# Antibody Fv variants against a HicA family toxin

The target was a bacterial addiction module toxin of the HicA family.

Target sequence (residues cited without a prefix): MGRLAGFDYRTVSRRLKKFGFEFCWQAAGSHEIWFCRKSGRYTTIPNHPGDLPEGTLRAILKQAGISPDEFLKK

Starting Fv (heavy chain H: and light chain L:, each numbered sequentially): VH: QVQLVQSGAEVKKPGSSVKVSCKASGYTFSDYLIEWVRQAPGQGLEWMGIIYPAFDFADYNQRFKGRVTITADESTSTAYMELSSLRSEDTAVYYCARSSLYRAFHLDLWGQGTLVTVSS VL: DIVMTQTPLSLSVTPGQPASISCRSSQSIDNKYIGTGLHWYLQKPGQSPQLLIYEVSNRFSGVPDRFSGSGSGTDFTLKISRVEAEDVGVYYCMQLYKGKGTFGQGTKLEIK

Predicted structure:
């Protein structure tokens, strides 16, 4: 398992809130658009059961402008 | 160089489908969004939809009522727009455009456009 | 659902004179979370559209400072302080609200 394995929607959304991200609207399927006023960035979080694939979490963090190191420290 | 290159012009009959490609180069495809916009001859711009390539899902202008399908292929850095049940009113130039990473989804890079002519 | 109405639809301007284009939305497009997704594009003759102003008032890279944007709520304005020959084309406002976009009808700017 890599560094970004084992994170589900609840954990990811909780940590992104600490970076200033808030839920903004529901997009297609299970996808939610989240936004940070401080950075002016958005990201997308799938809201479905189970752990997020590592690649998905990496994409979420990249769009959010959060490094894996910053995310893992929260 | 950063660019979006679209497939060539097409002539289609009413009732058929068209699939326009939009190949991205010079940037990381999955880091951005792709939106589709069309322009009928002598008319204004009409927003069609958006794809989130990193998450492989799309949202659409409801005016097209399920006739449009937008997809992306990360391995080839290419987005596609397919419009089915073509009518003469669908004759237009179809553009793909890259949305910014910033919250406003502004279109900072545009393809050259693809003319689709629907005639019997 | 959101309709964007531009006025005027056509504008003929003597070089060196100012121009002003209004864009009105059918409902407020301000969003306290993601900001105001109101953008301005220019389509020069025979070209693809190009971004001029994003989020109401921010000039895109390479856009001359004679272009400025303002507004809030439902009323937005693009101003050109001194029109030049290369400014000819069709100007579009665009809103994007909750991931769905709408363009205004366009304003054709011509040199007198």
């Amino acid at each position: 398992m890599g560094r970004l394995a084992g994170f589900d929607y609840r954990t990811v959304s909780r940590r992104l809130k600490k970076f200033g991200f808030e839920f903004c609207w529901q997009a297609a399927g299970s996808h939610e658009i989240w936004f940070c006023r401080k950075s002016g960035r958005y990201t997308t979080i799938p809201n479905h059961p189970g752990d997020l694939p590592e690649g998905t979490l990496r994409a979420i963090l990249k769009q959010a402008g959060i490094s894996p190191d910053e995310f893992l420290k929260k | 160089q950063v660019q979006l290159v679209q497939s060539g012009a097409e002539v289609k009959k009413p009732g058929s489908s068209v699939k326009v490609s939009c190949k991205a180069s010079g940037y990381t495809f999955s880091d951005y969004l792709i939106e589709w916009v069309r322009q009928a001859p002598g008319q204004g711009l009409e927003w069609m939809g958006i794809i989130y390539p990193a998450f492989d899902f799309a949202d659409y202008n409801q005016r097209f009522k399920g006739r449009v399908t937008i997809t992306a292929d990360e391995s080839t850095s290419t987005a596609y727009m397919e419009l089915s049940s073509l009518r003469s009113e669908d004759t237009a130039v179809y553009y793909c455009a890259r949305s910014s990473l910033y919250r406003a989804f502004h279109l900072d890079l545009w393809g050259q456009g693809t003319l689709v002519t629907v005639s019997s | 659902d959101i309709v964007m109405t531009q006025t005027p639809l056509s504008l003929s301007v003597t070089p060196g004179q100012p121009a002003s284009i209004s864009c009105r939305s059918s409902q407020s497009i301000d969003n306290k979370y993601i900001g105001t997704g109101l953008h301005w594009y220019l389509q020069k003759p025979g070209q693809s559209p190009q971004l001029l102003i994003y989020e109401v008032s921010n000039r895109f890279s390479g856009v001359p400072d004679r272009f400025s944007g303002s507004g809030s709520g439902t009323d937005f304005t693009l101003k050109i302080s001194r029109v030049e020959a290369e400014d000819v084309g069709v100007y579009y406002c665009m809103q994007l609200y909750k991931g769905k976009g709408t363009f205004g009808q366009g304003t054709k700017l011509e040199i007198k």

All structures and effects on binding described here came from computational prediction, not laboratory measurement.

## Step 1: H:Phe55→His and H:Phe105→Trp

With H:Phe55→His and H:Phe105→Trp, the starting design was predicted to bind far less strongly. H:Phe55 in CDR-H2 had rested against Thr44 and the helical residues Ala59, Ile60 and Gln63, while H:Phe105 in CDR-H3 lay against Trp25 and Tyr42. The variant could not be placed reliably on the target. A more polar ring at H:55 or a bulkier one at H:105 may have been responsible. The starting design remained the current lead.

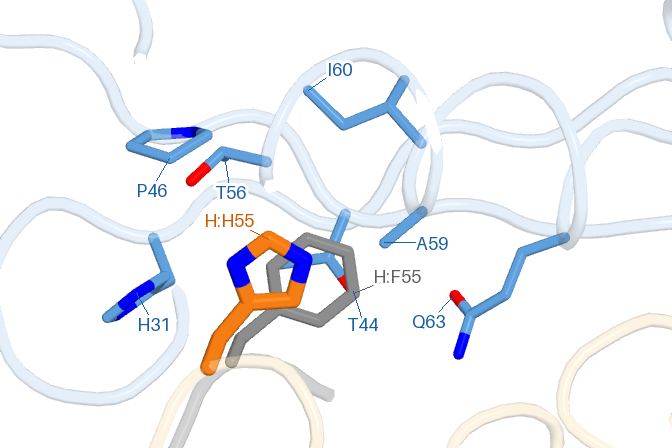
H:Phe55→His overlaid on the earlier pose, with the old side chain gray, the new one orange, and target residues including Thr44, Ala59, Ile60 and Gln63 blue. Here and below, any dashes link polar atoms that lie close in one sampled model; only those that persist from model to model count as bonds in the text.

## Step 2: H:Phe55→Tyr and L:Lys98→Leu

H:Phe55→Tyr and L:Lys98→Leu, applied together, yielded a much looser predicted binder. L:Lys98 in CDR-L3 had lain against Trp25 and formed a backbone hydrogen bond with it. No dependable pose emerged. Burying a hydroxyl at H:55 could have been costly, but its effect was inseparable from the light-chain change.

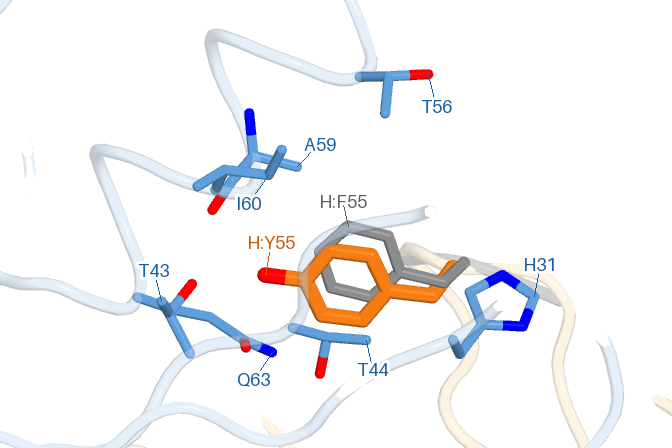
H:Phe55→Tyr overlaid on the earlier pose, near Thr44, Ala59, Ile60 and Gln63.

## Step 3: H:Phe57→Gln and L:Ile34→Phe

The pair H:Phe57→Gln and L:Ile34→Phe weakened modelled binding. H:Phe57 in CDR-H2 had covered the strand residues Ala27, His31 and Thr44, and L:Ile34 in CDR-L1 had met Trp25 and Phe35. The new contacts were uncertain. Flexible, polar glutamine may have replaced a flat ring poorly, or phenylalanine may have crowded the light-chain site.

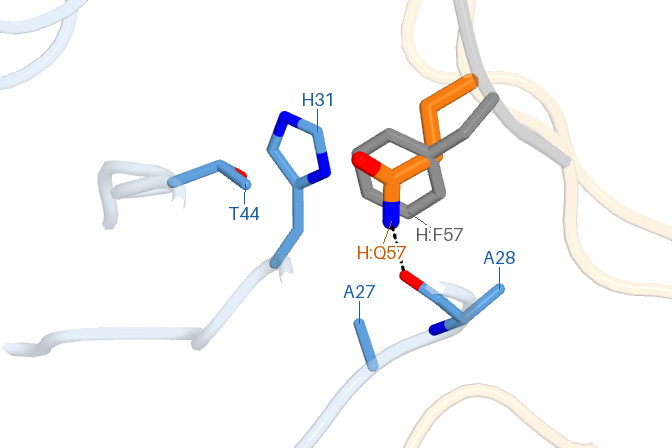
H:Phe57→Gln with Ala27, Ala28, His31 and Thr44.

## Step 4: H:Tyr52→His and H:Leu101→Asp

Checked in silico, H:Tyr52→His with H:Leu101→Asp looked like a large downgrade. H:Tyr52 in CDR-H2 had contacted Ile33, whereas H:Leu101 in CDR-H3 only grazed Arg41 and Tyr42. The variant had no trustworthy pose, so reduced cover of Ile33 and the cost of stripping water from aspartate remained only possible explanations.

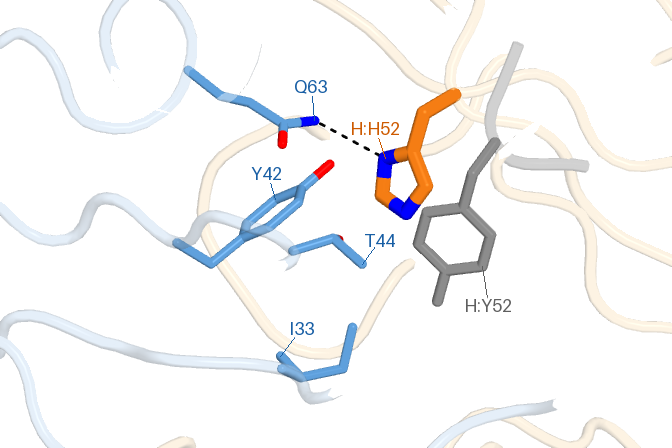
H:Tyr52→His with Ile33, Tyr42, Thr44 and Gln63.

## Step 5: H:Leu101→Tyr and L:Tyr33→Phe

When H:Leu101→Tyr and L:Tyr33→Phe were introduced, predicted affinity rose. Where leucine had made marginal contact, H:Tyr101 settled against Tyr42, Thr43 and Gln63, forming a backbone-to-backbone hydrogen bond with Tyr42 and a hydrogen bond to Gln63. In CDR-L1, L:Tyr33 had contacted Glu22 and Cys24, but phenylalanine merely brushed Phe35 and Arg37.

The contacts suggested that the longer aromatic side chain at H:101 helped by bridging strand and helix, although this step alone could not divide the credit. Both mutations were carried forward in the current lead.

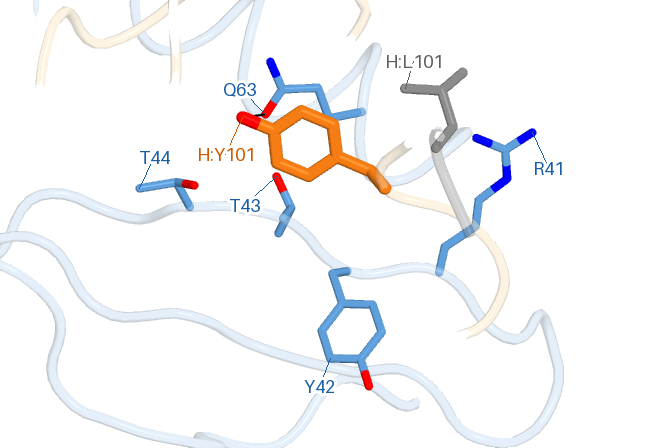
H:Leu101→Tyr with Arg41, Tyr42, Thr43, Thr44 and Gln63.

## Step 6: H:Ala54→Gln and L:Lys32→Glu

Modified by H:Ala54→Gln and L:Lys32→Glu, the current lead was expected to bind far less strongly. H:Ala54 in CDR-H2 had sat just within reach of Ala59 and Gln63, and L:Lys32 in CDR-L1 had made a backbone hydrogen bond to Arg37. The binding geometry became uncertain. Added bulk beside the helix and the charge reversal were both plausible causes.

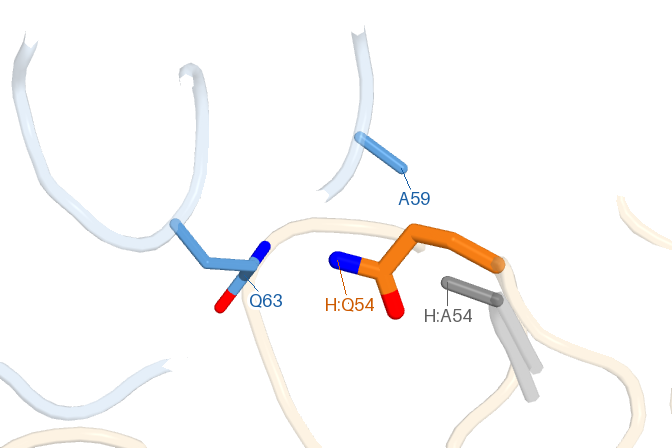
H:Ala54→Gln with Ala59 and Gln63.

## Step 7: H:Tyr101→Arg and H:Arg103→Tyr

Applying H:Tyr101→Arg and H:Arg103→Tyr to CDR-H3 yielded a much looser binder in the model. H:Arg101 kept contact with Tyr42 and a hydrogen bond to Gln63, but lost the backbone bond and brought positive charge near Arg41, probably causing repulsion. H:Arg103 had bonded backbone to backbone with Gly40, whereas tyrosine found no stable contact.

Elsewhere, H:Asp31 in CDR-H1 lost its packing and salt bridge with Lys62, and H:Phe55 parted from Thr56. New contacts from H:Leu33 and H:Tyr52 to Tyr42 evidently did not compensate.

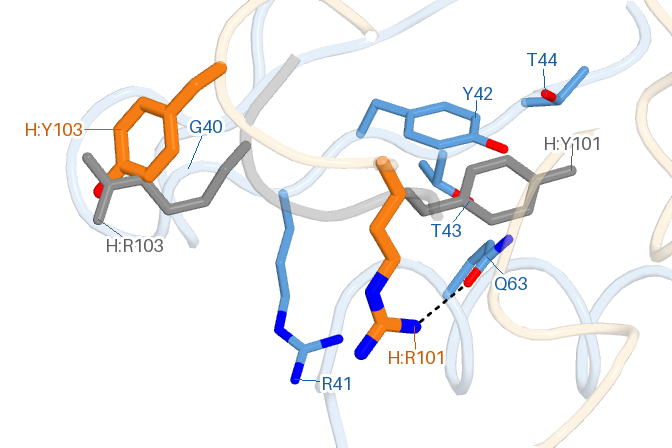
H:Tyr101→Arg and H:Arg103→Tyr with Gly40, Arg41, Tyr42 and Gln63.

## Step 8: H:Phe55→Asp

The single mutation H:Phe55→Asp greatly weakened predicted binding. In the current lead, the ring lay among His31, Thr44, Pro46, Thr56, Ala59, Ile60 and Gln63. With aspartate, no reliable complex was obtained. A short, charged side chain presumably could not fill this largely nonpolar site, a reading consistent with the pairs containing the more polar rings of histidine and tyrosine.

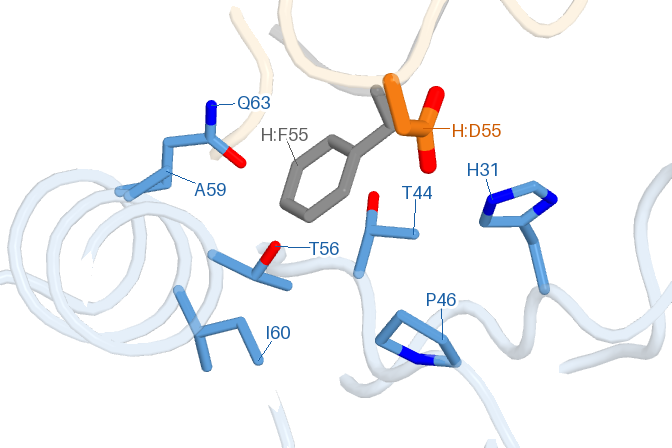
H:Phe55→Asp overlaid on the earlier pose, near His31, Thr44, Pro46, Ala59 and Ile60.

## Step 9: H:Asp59→Ile

Evaluated computationally, H:Asp59→Ile appeared to be a major downgrade. This CDR-H2 aspartate had only skimmed Ala27 and Ala28, and isoleucine made fuller contact with Ala27. The contacts therefore did not explain the result.

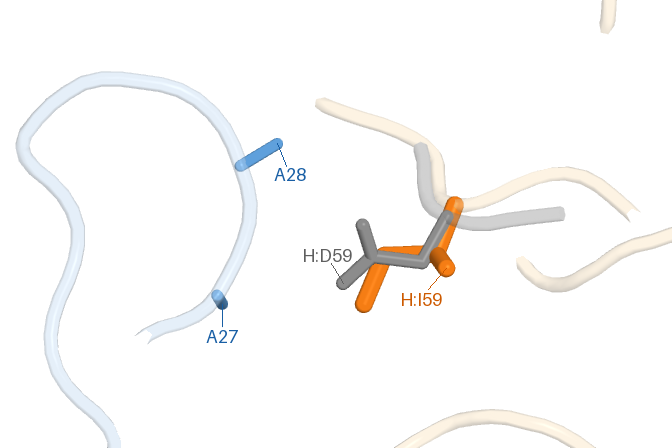
H:Asp59→Ile with Ala27 and Ala28.

## Step 10: H:Phe57→Asn and H:Asp59→Ile

When H:Phe57→Asn and H:Asp59→Ile were put into the current lead, computed affinity fell steeply. H:Phe57 had covered Ala27, Ala28, His31 and Thr44, with H:Asp59 at the edge of that patch. The variant's placement was unresolved. Because H:Asp59→Ile was already damaging alone, the cost of losing the ring could not be judged.

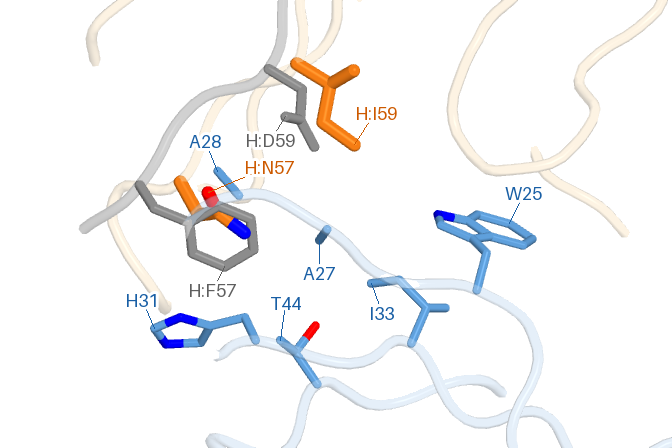
H:Phe57→Asn and H:Asp59→Ile with Trp25, Ala27, Ala28, His31 and Thr44.

## Step 11: H:Tyr101→Asn and L:Lys98→Ile

With H:Tyr101→Asn and L:Lys98→Ile, the Fv was predicted to bind much less strongly. Asparagine retained the hydrogen bonds to Tyr42 and Gln63 and added another to the Tyr42 backbone, but its packing no longer extended to Thr43 or Gln63. L:Ile98 lost the backbone bond to Trp25 and only grazed that residue and Cys24. The contacts of H:Asp31 with Lys62 and H:Phe55 with Thr56 also disappeared. Extra hydrogen bonding at H:101 apparently could not offset these losses.

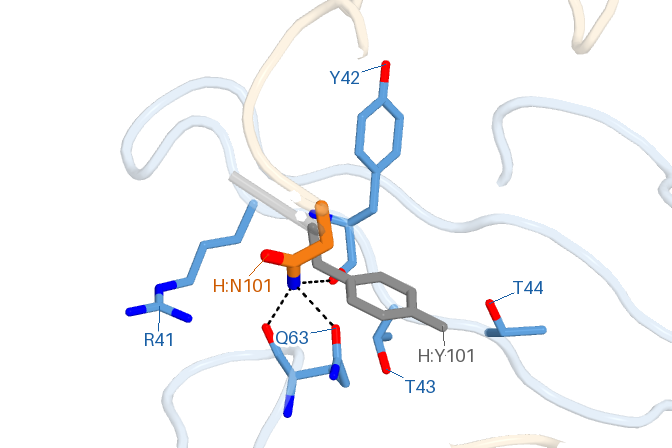
H:Tyr101→Asn with Arg41, Tyr42, Thr43 and Gln63.

## Step 12: H:Phe57→Tyr and H:Phe105→Trp

H:Phe57→Tyr and H:Phe105→Trp together yielded a far looser modelled binder. H:Tyr57 kept Ala27, Ala28 and His31 but lost Thr44, while H:Trp105 still met Trp25 and Tyr42. H:Ala54 gained contact with Gln63 and L:Phe33 with Phe35, but H:Asp31 no longer lay against Lys62, nor H:Phe55 against Thr56. One or both larger side chains may have shifted a closely fitted interface.

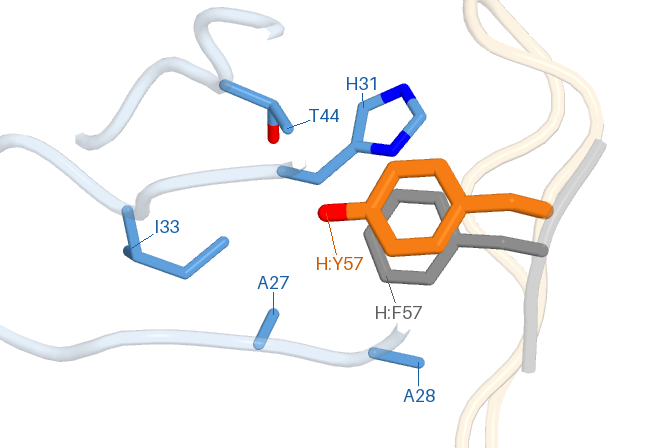
H:Phe57→Tyr with Ala27, Ala28, His31, Ile33 and Thr44.

## Step 13: H:Ala58→Asn and H:Tyr101→Gln

The combination of H:Ala58→Asn and H:Tyr101→Gln sharply weakened computed binding. H:Ala58 in CDR-H2 had scarcely reached Ala28, whereas H:Tyr101 had engaged Tyr42, Thr43 and Gln63. No credible pose was found. Loss of the ring was a likely contributor, though an effect of H:Asn58 could not be excluded.

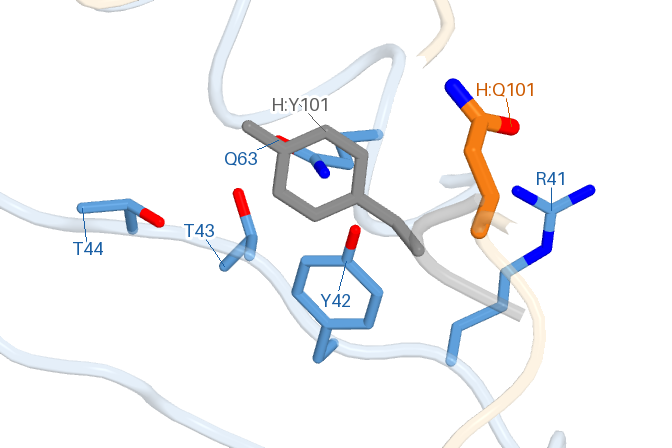
H:Tyr101→Gln with Arg41, Tyr42, Thr43 and Gln63.

## Step 14: H:Asp59→Lys and L:Lys32→Gln

In silico, H:Asp59→Lys with L:Lys32→Gln looked like a severe downgrade. The aspartate had lightly contacted Ala27 and Ala28, and the lysine had formed a backbone hydrogen bond to Arg37. Their replacements could not be positioned with confidence. The result fitted a preference for aspartate at H:59 without isolating it.

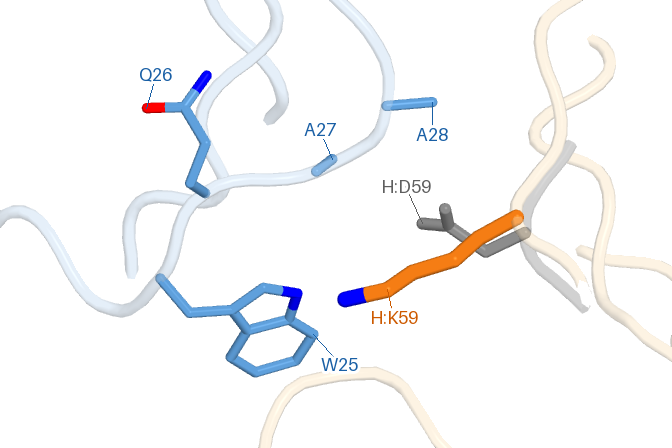
H:Asp59→Lys with Trp25, Gln26, Ala27 and Ala28.

## Step 15: L:Asp30→Val

When L:Asp30→Val was introduced, predicted affinity rose. Neither residue at this CDR-L1 position made persistent contact with the target, so the contacts offered no explanation. An indirect effect on loop shape or overall charge was possible. The variant became the current lead.

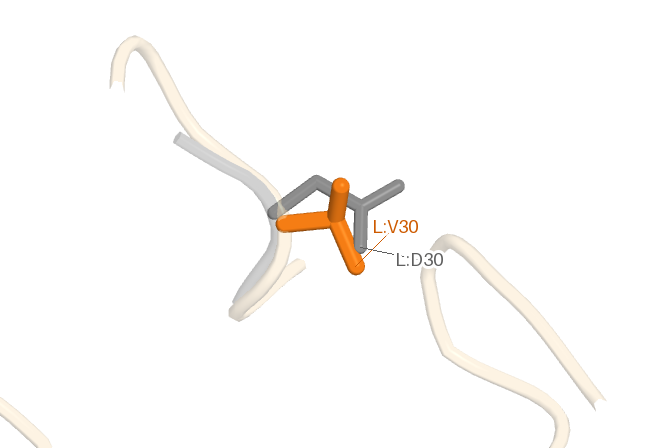
L:Asp30→Val, with no target residue near enough to be drawn.

## Step 16: H:Tyr101→Leu

With H:Tyr101→Leu, the current lead was expected to bind far less strongly. Leucine kept contact with Gln63 but gave up Thr43 and both the packing and the backbone bond with Tyr42. H:Asp31 also lost its packing against Lys62. This reversion isolated the value of tyrosine and suggested that hydrophobicity alone was insufficient: the ring probably helped seat CDR-H3 along the target strand.

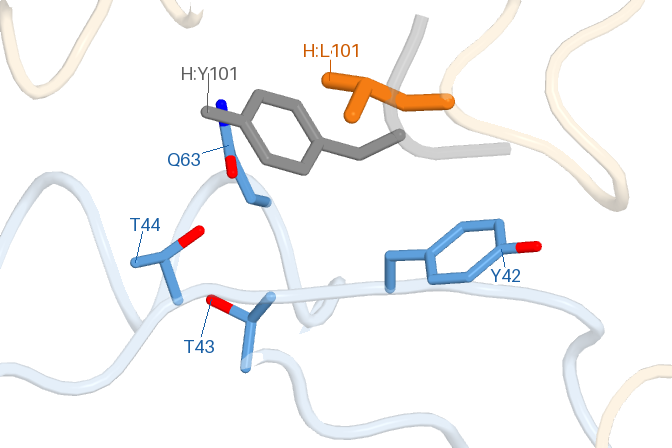
H:Tyr101→Leu with Tyr42, Thr43, Thr44 and Gln63.

## Step 17: L:Ile34→Val and L:Gly99→Ala

L:Ile34→Val and L:Gly99→Ala, applied to the current lead, yielded a much looser predicted binder. L:Ile34 had only brushed Phe35 and Arg37, while valine rested against Phe35 and Tyr42. In CDR-L3, alanine likewise made fuller contact with Trp25 than glycine had. These local gains did not explain the outcome, although H:Asp31 lost its packing against Lys62, perhaps reflecting a shift of the Fv.

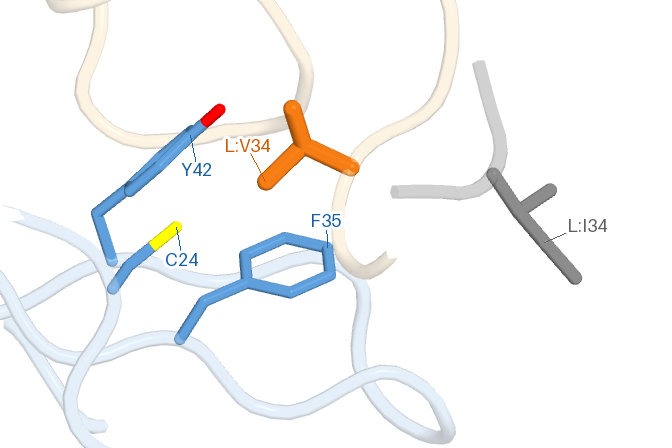
L:Ile34→Val, with the earlier binder overlaid on the new pose, near Cys24, Phe35 and Tyr42.

## Final design and target preferences

The best design came from step 15 and carried H:Leu101→Tyr, L:Tyr33→Phe and L:Asp30→Val. It was predicted to bind far better than the start, with moderate confidence in the modelled interface.

Final sequence: VH: QVQLVQSGAEVKKPGSSVKVSCKASGYTFSDYLIEWVRQAPGQGLEWMGIIYPAFDFADYNQRFKGRVTITADESTSTAYMELSSLRSEDTAVYYCARSSYYRAFHLDLWGQGTLVTVSS VL: DIVMTQTPLSLSVTPGQPASISCRSSQSIVNKFIGTGLHWYLQKPGQSPQLLIYEVSNRFSGVPDRFSGSGSGTDFTLKISRVEAEDVGVYYCMQLYKGKGTFGQGTKLEIK

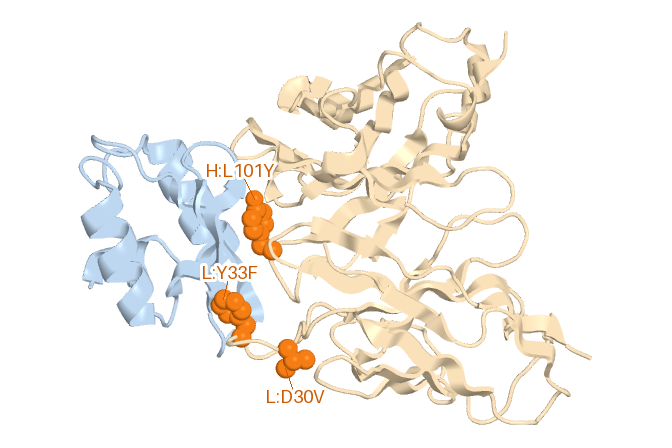
The whole final complex, with the target pale blue, the binder pale orange, and side chains differing from the start as orange spheres.

The predictions favored an aromatic, mainly heavy-chain interface spanning the target's strands and helical surface. The clearest preferences were phenylalanine at H:55, in the site lined by Thr44, Pro46, Ala59 and Ile60, and tyrosine at H:101, bonded to the Tyr42 backbone and reaching Gln63. Phenylalanines at H:57 and H:105, tyrosine at H:52 against Ile33, arginine at H:103 beside Gly40 and lysine at L:98 against Trp25 were supported only by paired mutations. The H:Asp31 salt bridge to Lys62 and the contacts of H:Tyr102 with Gly40 and Arg41 completed the interface, though neither position was varied.

Away from the main contacts, the predictions favored aspartate at H:59 and valine at L:30, for unclear reasons. They disfavored charged or more polar replacements at H:55, every tested alternative to tyrosine at H:101, and the joint enlargement of H:57 and H:105. Added local contact was an unreliable guide, since several poorer variants gained it while losing the packing between H:Asp31 and Lys62.